The target is the tail terminator from Ruthgordonvirinae.

Target sequence: MPQTDPLDELLKAIRAGGARAVGGDLPGDLDAALPLCQVLALPGSATFEAWGGRTLRREQPFDVYVLARSQVQAGDLAREIVDRIEGVHGPLIVTVDSLPHNVPEYNPRVKRCLFTVTASYSR

Starting minibinder sequence: MNFEELLQRYGYSRKKMKEVVDEALSLGISPKEIARVIKKHLGNSKSYKRKIREAFKDHPELLKEFDN

A model of the two together, with the target as the first chain:
Amino acid sequence: MPQTDPLDELLKAIRAGGARAVGGDLPGDLDAALPLCQVLALPGSATFEAWGGRTLRREQPFDVYVLARSQVQAGDLAREIVDRIEGVHGPLIVTVDSLPHNVPEYNPRVKRCLFTVTASYSR
Amino acid sequence: MNFEELLQRYGYSRKKMKEVVDEALSLGISPKEIARVIKKHLGNSKSYKRKIREAFKDHPELLKEFDN
């Protein structure tokens, strides 16, 4: 029986609005891929169980890093993505948990804006 | 400390926005400064604006700054 893959579904939701997105490792030629969303699963998935121990829904938190050539572009794209992905997307209910904010990036040619989400879904 | 630093201490959390705002006001940070910083992070996001306004419902002086 197929199970929901919350990372894959979140990537689909982000991509549906036209943004590029990857789950996990960045591409080797990052400069050519910008602007790009990097979606990383966070630990601590939660479950909501019915009486009798059966899982009804799961929650998977993610960091979403928006990478761009300028901090303004990264921030603008992050806020646009937030407006697009919050809510119901296929099997997911997406809650945006944090304000988009700038975070340091080792590579000086790349700027990052981060926000966090929780994806709720059924098994 | 300024509001940006306080917001960072709370992890930029939307869930804790009421707590952050209550603490900021108790520390004497002006409603205008609080609104300025939050608007900086919201940009044109309508989804965040609605949810942040819920956090402000007990602070009409702050809601006023968001209605401009």

All structures and binding effects described here are predicted by computation, and none has been measured in a laboratory.

The first round makes the substitution H41Y in the binder's third helix: essentially no change in predicted binding. Histidine rests against target L99 and H101 and forms a hydrogen bond with the backbone of target P100. Tyrosine keeps the packing but loses that bond. Elsewhere, binder M17 parts from target L99, and binder K46 loses its backbone hydrogen bond to target D83. Ring packing may matter more here than the bond to P100. The starting sequence remains the best design so far.

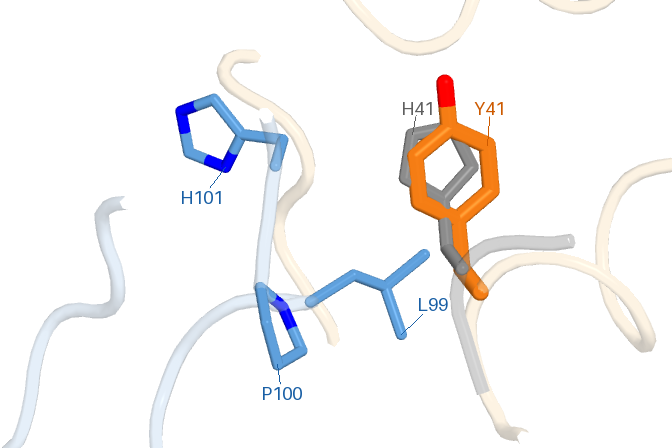
H41Y beside target L99, P100 and H101, with the old side chain in gray, the new one in orange and target residues in blue. Only one of the repeated predictions is pictured each time, with dashes for its possible hydrogen bonds; the text counts only contacts that most of the models share.

The sequence containing Y12K is predicted to bind the target far more loosely. Binder Y12 lies in a loop, where its backbone hydrogen-bonds to that of target L99 and it leans on target H101. With lysine, the binder has no reliable placement. A flexible, charged chain is probably a poor replacement for a flat ring against histidine.

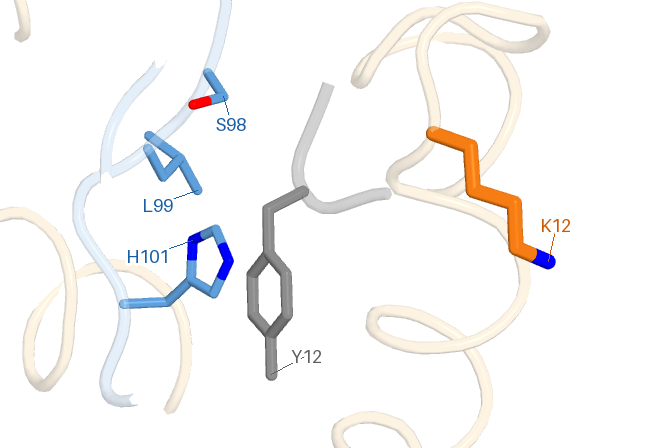
Y12K laid onto the earlier design's pose, with target S98, L99 and H101.

For the Y12L variant, the computed affinity declines sharply. Leucine is hydrophobic and has the same backbone groups to offer target L99, yet the binding arrangement becomes uncertain. This suggests that nonpolar character alone cannot replace tyrosine's fit against target H101.

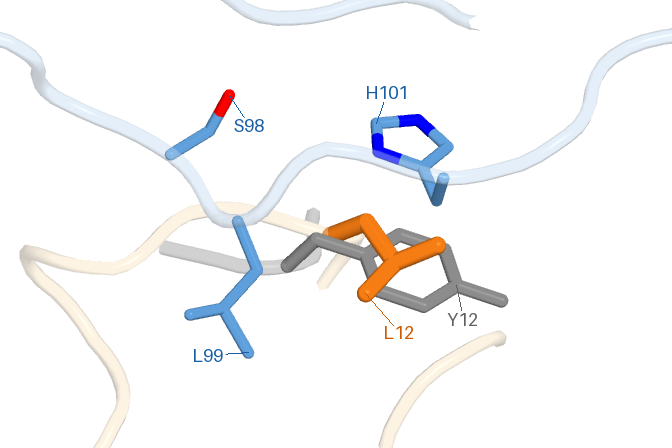
Y12L superimposed on the earlier pose, near target S98, L99 and H101.

S13K, at the adjacent loop position: a worse binder, by prediction. The original serine only grazes target D97 and S98. Lysine might in principle pair with the aspartate, but no dependable model of the complex emerges, and serine's slight contacts do not explain the loss.

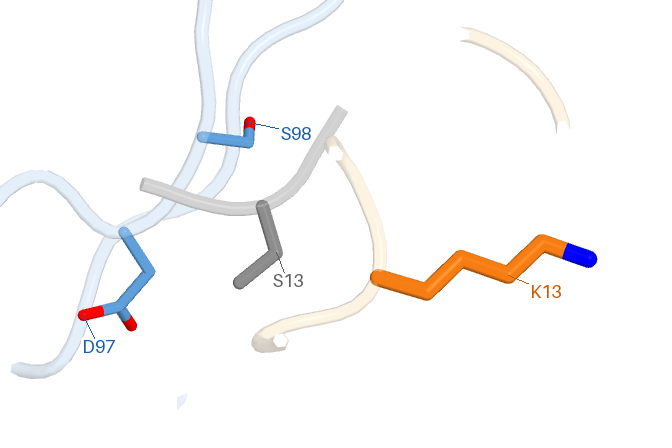
S13K laid onto the earlier pose, alongside target D97 and S98.

With Y12T, the sequence is expected to bind much more loosely. Threonine retains a hydroxyl group, but on a short, branched side chain, and the variant's position on the target is unresolved. Like lysine and leucine, it lacks the aromatic face that plausibly suits target H101. The binder keeps Y12.

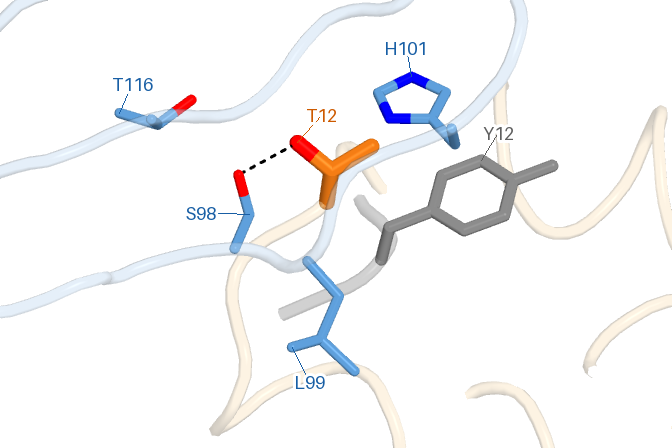
Y12T with target S98, L99, H101 and T116.

For the H41D variant, the modelled affinity falls steeply. Aspartate replaces the ring that lay against target L99 and H101 with a short, negatively charged group, and no trustworthy contacts can be assigned to it. A carboxylate is costly to strip of water, which may make it unsuitable beside the target's leucine.

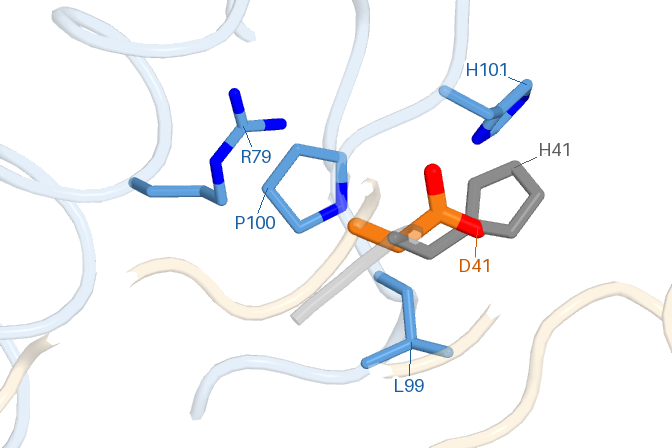
H41D among target R79, L99, P100 and H101.

H41E: a far worse binder in the prediction. Glutamate reaches farther than aspartate, but the complex is again poorly defined, despite the positive charge of target R79 nearby. Since tyrosine is tolerated and both acids are not, binder position 41 appears to prefer a ring that can cover target L99 and H101.

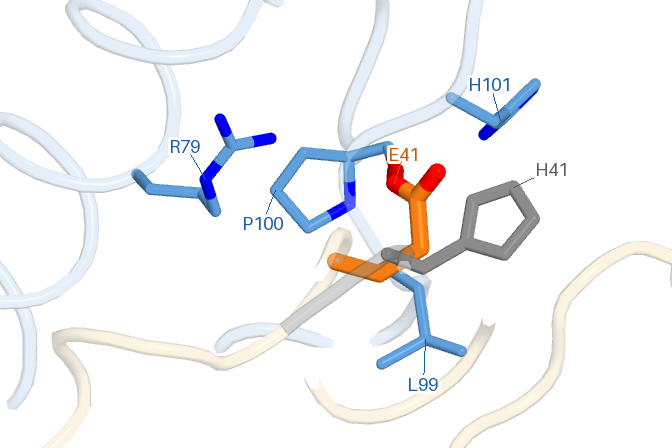
H41E shown with target R79, L99, P100 and H101.

The sequence containing L42Y is computed to bind more loosely. Binder L42, in the third helix, makes only glancing contact with target R79 and L99. The tyrosine variant cannot be placed with confidence, so the cause is uncertain, though a bulkier side chain could crowd the neighboring residues that meet the target.

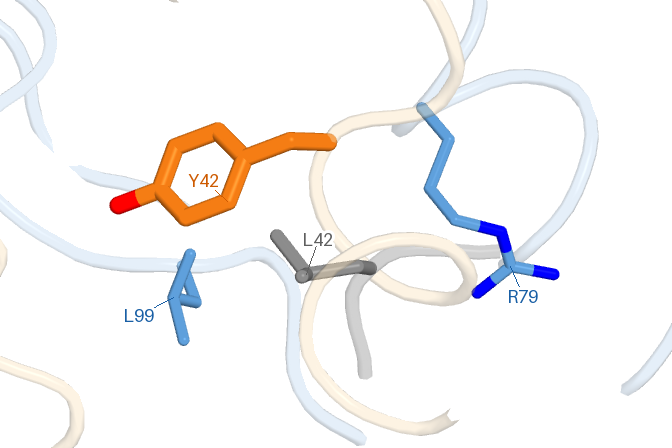
L42Y near target R79 and L99.

For the S45K variant, the predicted affinity drops greatly. Binder S45 sits in the loop before the fourth helix and hydrogen-bonds to target D83. Lysine offers that aspartate an opposite charge, yet yields no convincing bound arrangement. The site seems to depend on the close geometry of a small hydroxyl side chain more than on charge attraction.

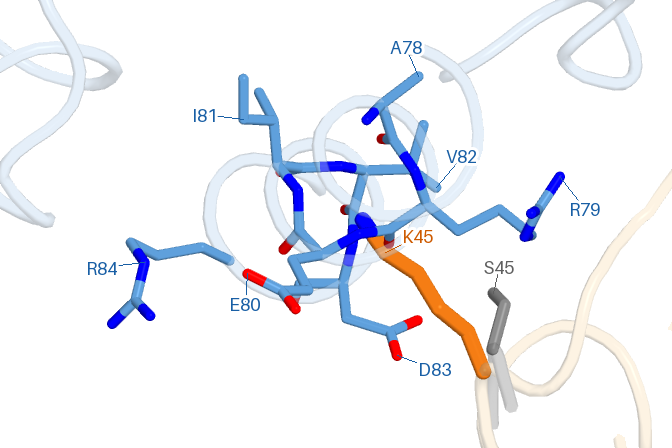
S45K laid onto the earlier pose, beside target residues A78 through R84, including D83.

S45Y: a much worse binder, as modelled. Tyrosine has a hydroxyl, but carries it at the far end of a rigid ring, where it is unlikely to reproduce serine's bond to target D83. Its own contacts remain uncertain. Both replacements point to limited room, and binder S45 stays.

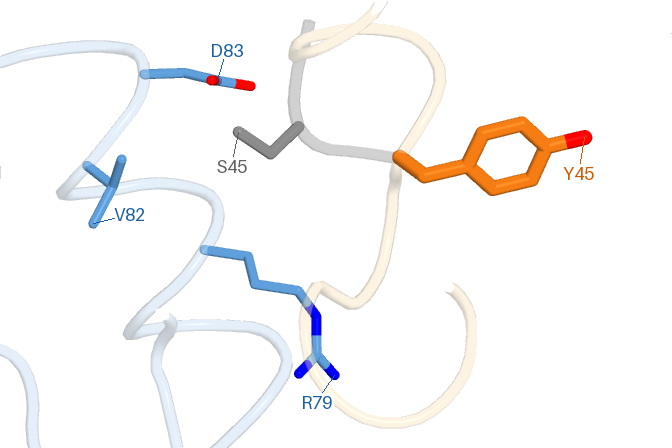
S45Y superimposed on the earlier pose, with target R79, V82 and D83.

The sequence carrying L7Y is predicted to hold the target far more loosely. From the binder's first helix, L7 meets target L99 in a nonpolar contact between leucines. Tyrosine leaves the binding mode in doubt, perhaps because its larger ring and polar tip fit that space badly.

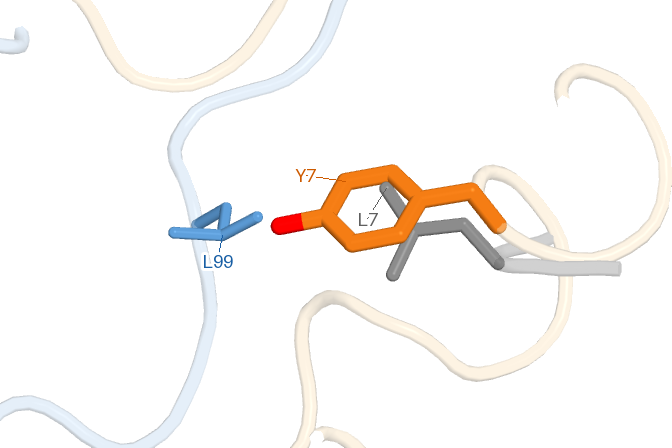
L7Y laid onto the earlier pose, next to target L99.

For the L7Q variant, the expected affinity also declines sharply. Glutamine is closer to leucine in size, but its polar amide is a poor partner for target L99, and no secure placement is found. Taken with the tyrosine result, this suggests that binder position 7 needs both a suitable shape and a nonpolar surface.

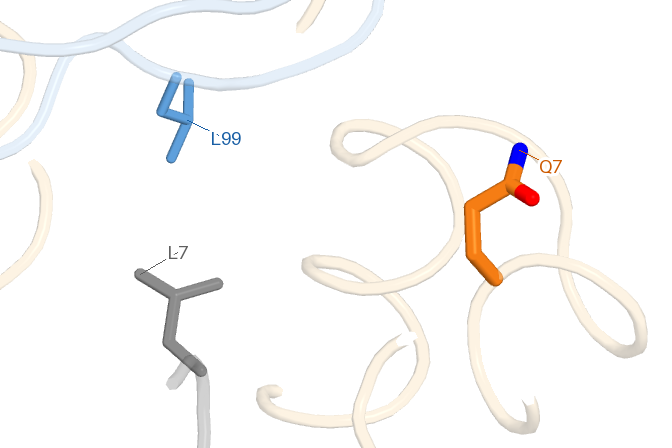
L7Q superimposed on the earlier pose, beside target L99.

R14N: little or no change in computed binding. In the binder's loop, arginine forms a salt bridge with target E86, a hydrogen bond to the backbone of target V96 and a bond between its own backbone and that of target D97. Asparagine gives up the salt bridge, keeps the hydrogen bonds and gains packing against target L99. Meanwhile, binder S47 loses its backbone bond to target D83, and binder Y48 loses both its contact with target V82 and its bond to the backbone of target S98. The salt bridge appears dispensable, possibly because the new packing compensates. The starting sequence is still the best design so far.

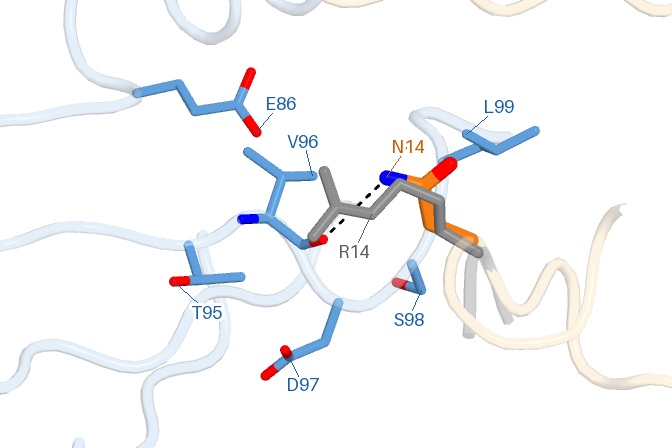
R14N with target E86 and the stretch from T95 to L99.

The sequence containing L42V is predicted to bind the target far more tightly. Valine, like leucine before it, only brushes target R79 and L99, so its direct contacts do not account for the gain. One inference, consistent with the loss on introducing tyrosine, is that a smaller side chain lets the surrounding binder residues settle better against the target. L42V is carried forward in the new best design so far.

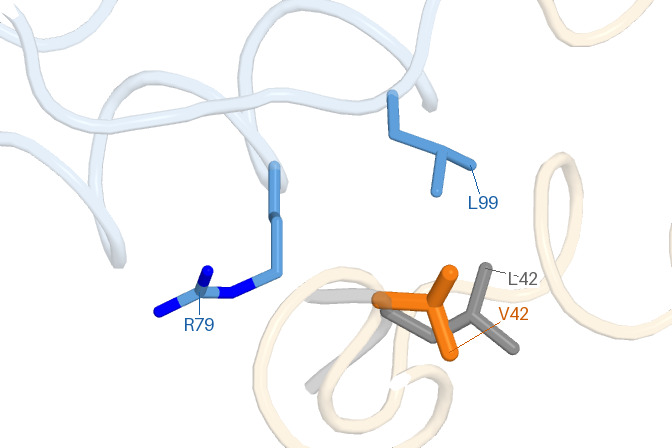
L42V beside target R79 and L99.

When N2D is added to that design, the modelled affinity holds about steady. Binder position 2 lies in a loop at the start of the chain, and neither asparagine nor aspartate makes lasting contact with the target. The added charge probably lies too far from the interface to matter, and the substitution is not kept.

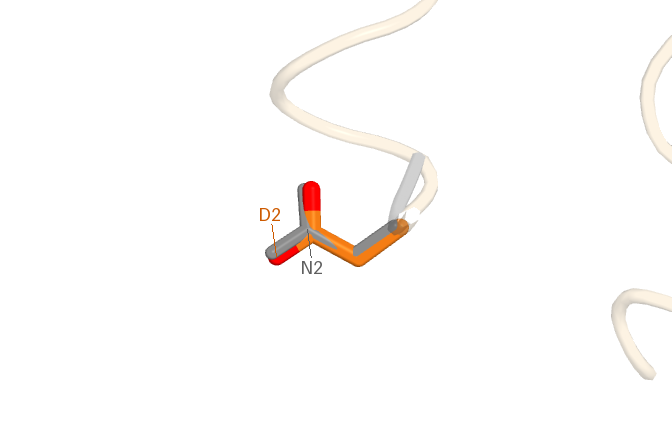
N2D in the binder, with no target residue close enough to be drawn.

R14L, made on the L42V design: a better binder, by prediction. In this background arginine packs against target V96, as well as bonding to its backbone and pairing with target E86. Leucine gives up those polar interactions and lies along target V96, D97, S98 and L99, preserving the hydrogen bond between its backbone and that of D97. Elsewhere, binder Y12 gains contact with target L99, binder S47 adds a hydrogen bond to target D83, and binder Y48 meets target R79. As with asparagine, the salt bridge seems replaceable, and leucine's broader packing may more than repay its loss. R14L is kept.

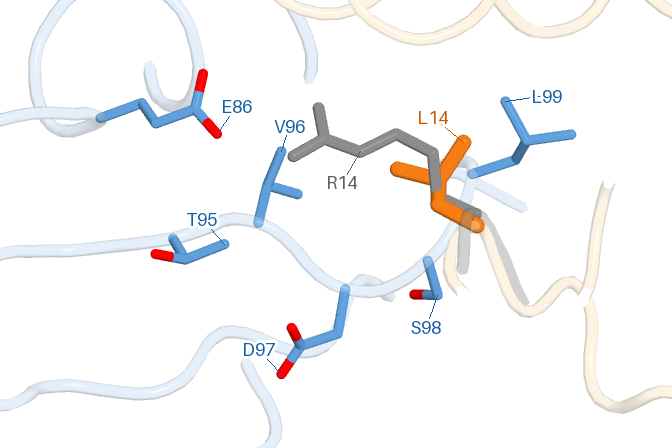
R14L alongside target E86, T95, V96, D97, S98 and L99.

The best design overall combines L42V and R14L, and is predicted to bind far better than the starting sequence.

Final sequence: MNFEELLQRYGYSLKKMKEVVDEALSLGISPKEIARVIKKHVGNSKSYKRKIREAFKDHPELLKEFDN

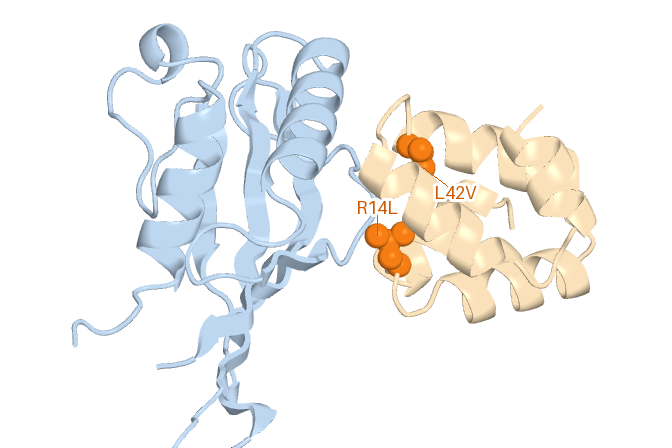
The whole final complex, with the target in pale blue, the binder in pale orange and the side chains changed by L42V and R14L as orange spheres.

The predictions favor a binder that surrounds target L99 with nonpolar and aromatic side chains. Binder L7, Y12, L14, M17, H41 and Y48 all meet this loop residue, while the backbones of Y12 and L14 hydrogen-bond to the same target loop. Binder Y48 also reaches R79 and V82 on the target's helix. Around that helix the favored contacts are largely polar: binder S45, S47 and the backbone of K46 engage target D83, while target E86 takes a hydrogen bond from binder S47 and salt bridges from binder R50 and K51. The roles of binder M17, K46, S47, Y48, R50 and K51 rest on modelled contacts alone, since no round substitutes them.

Among the binder positions varied, the predictions favor leucine at 7 and 14, tyrosine at 12, a histidine or tyrosine ring at 41, compact valine at 42, and serine at 13 and 45. They argue against removing the ring at 12, placing an acid at 41, putting tyrosine or glutamine at 7, and adding bulk at 42 or 45. They also disfavor lysine at 13 or 45, even though an acidic target residue lies near each.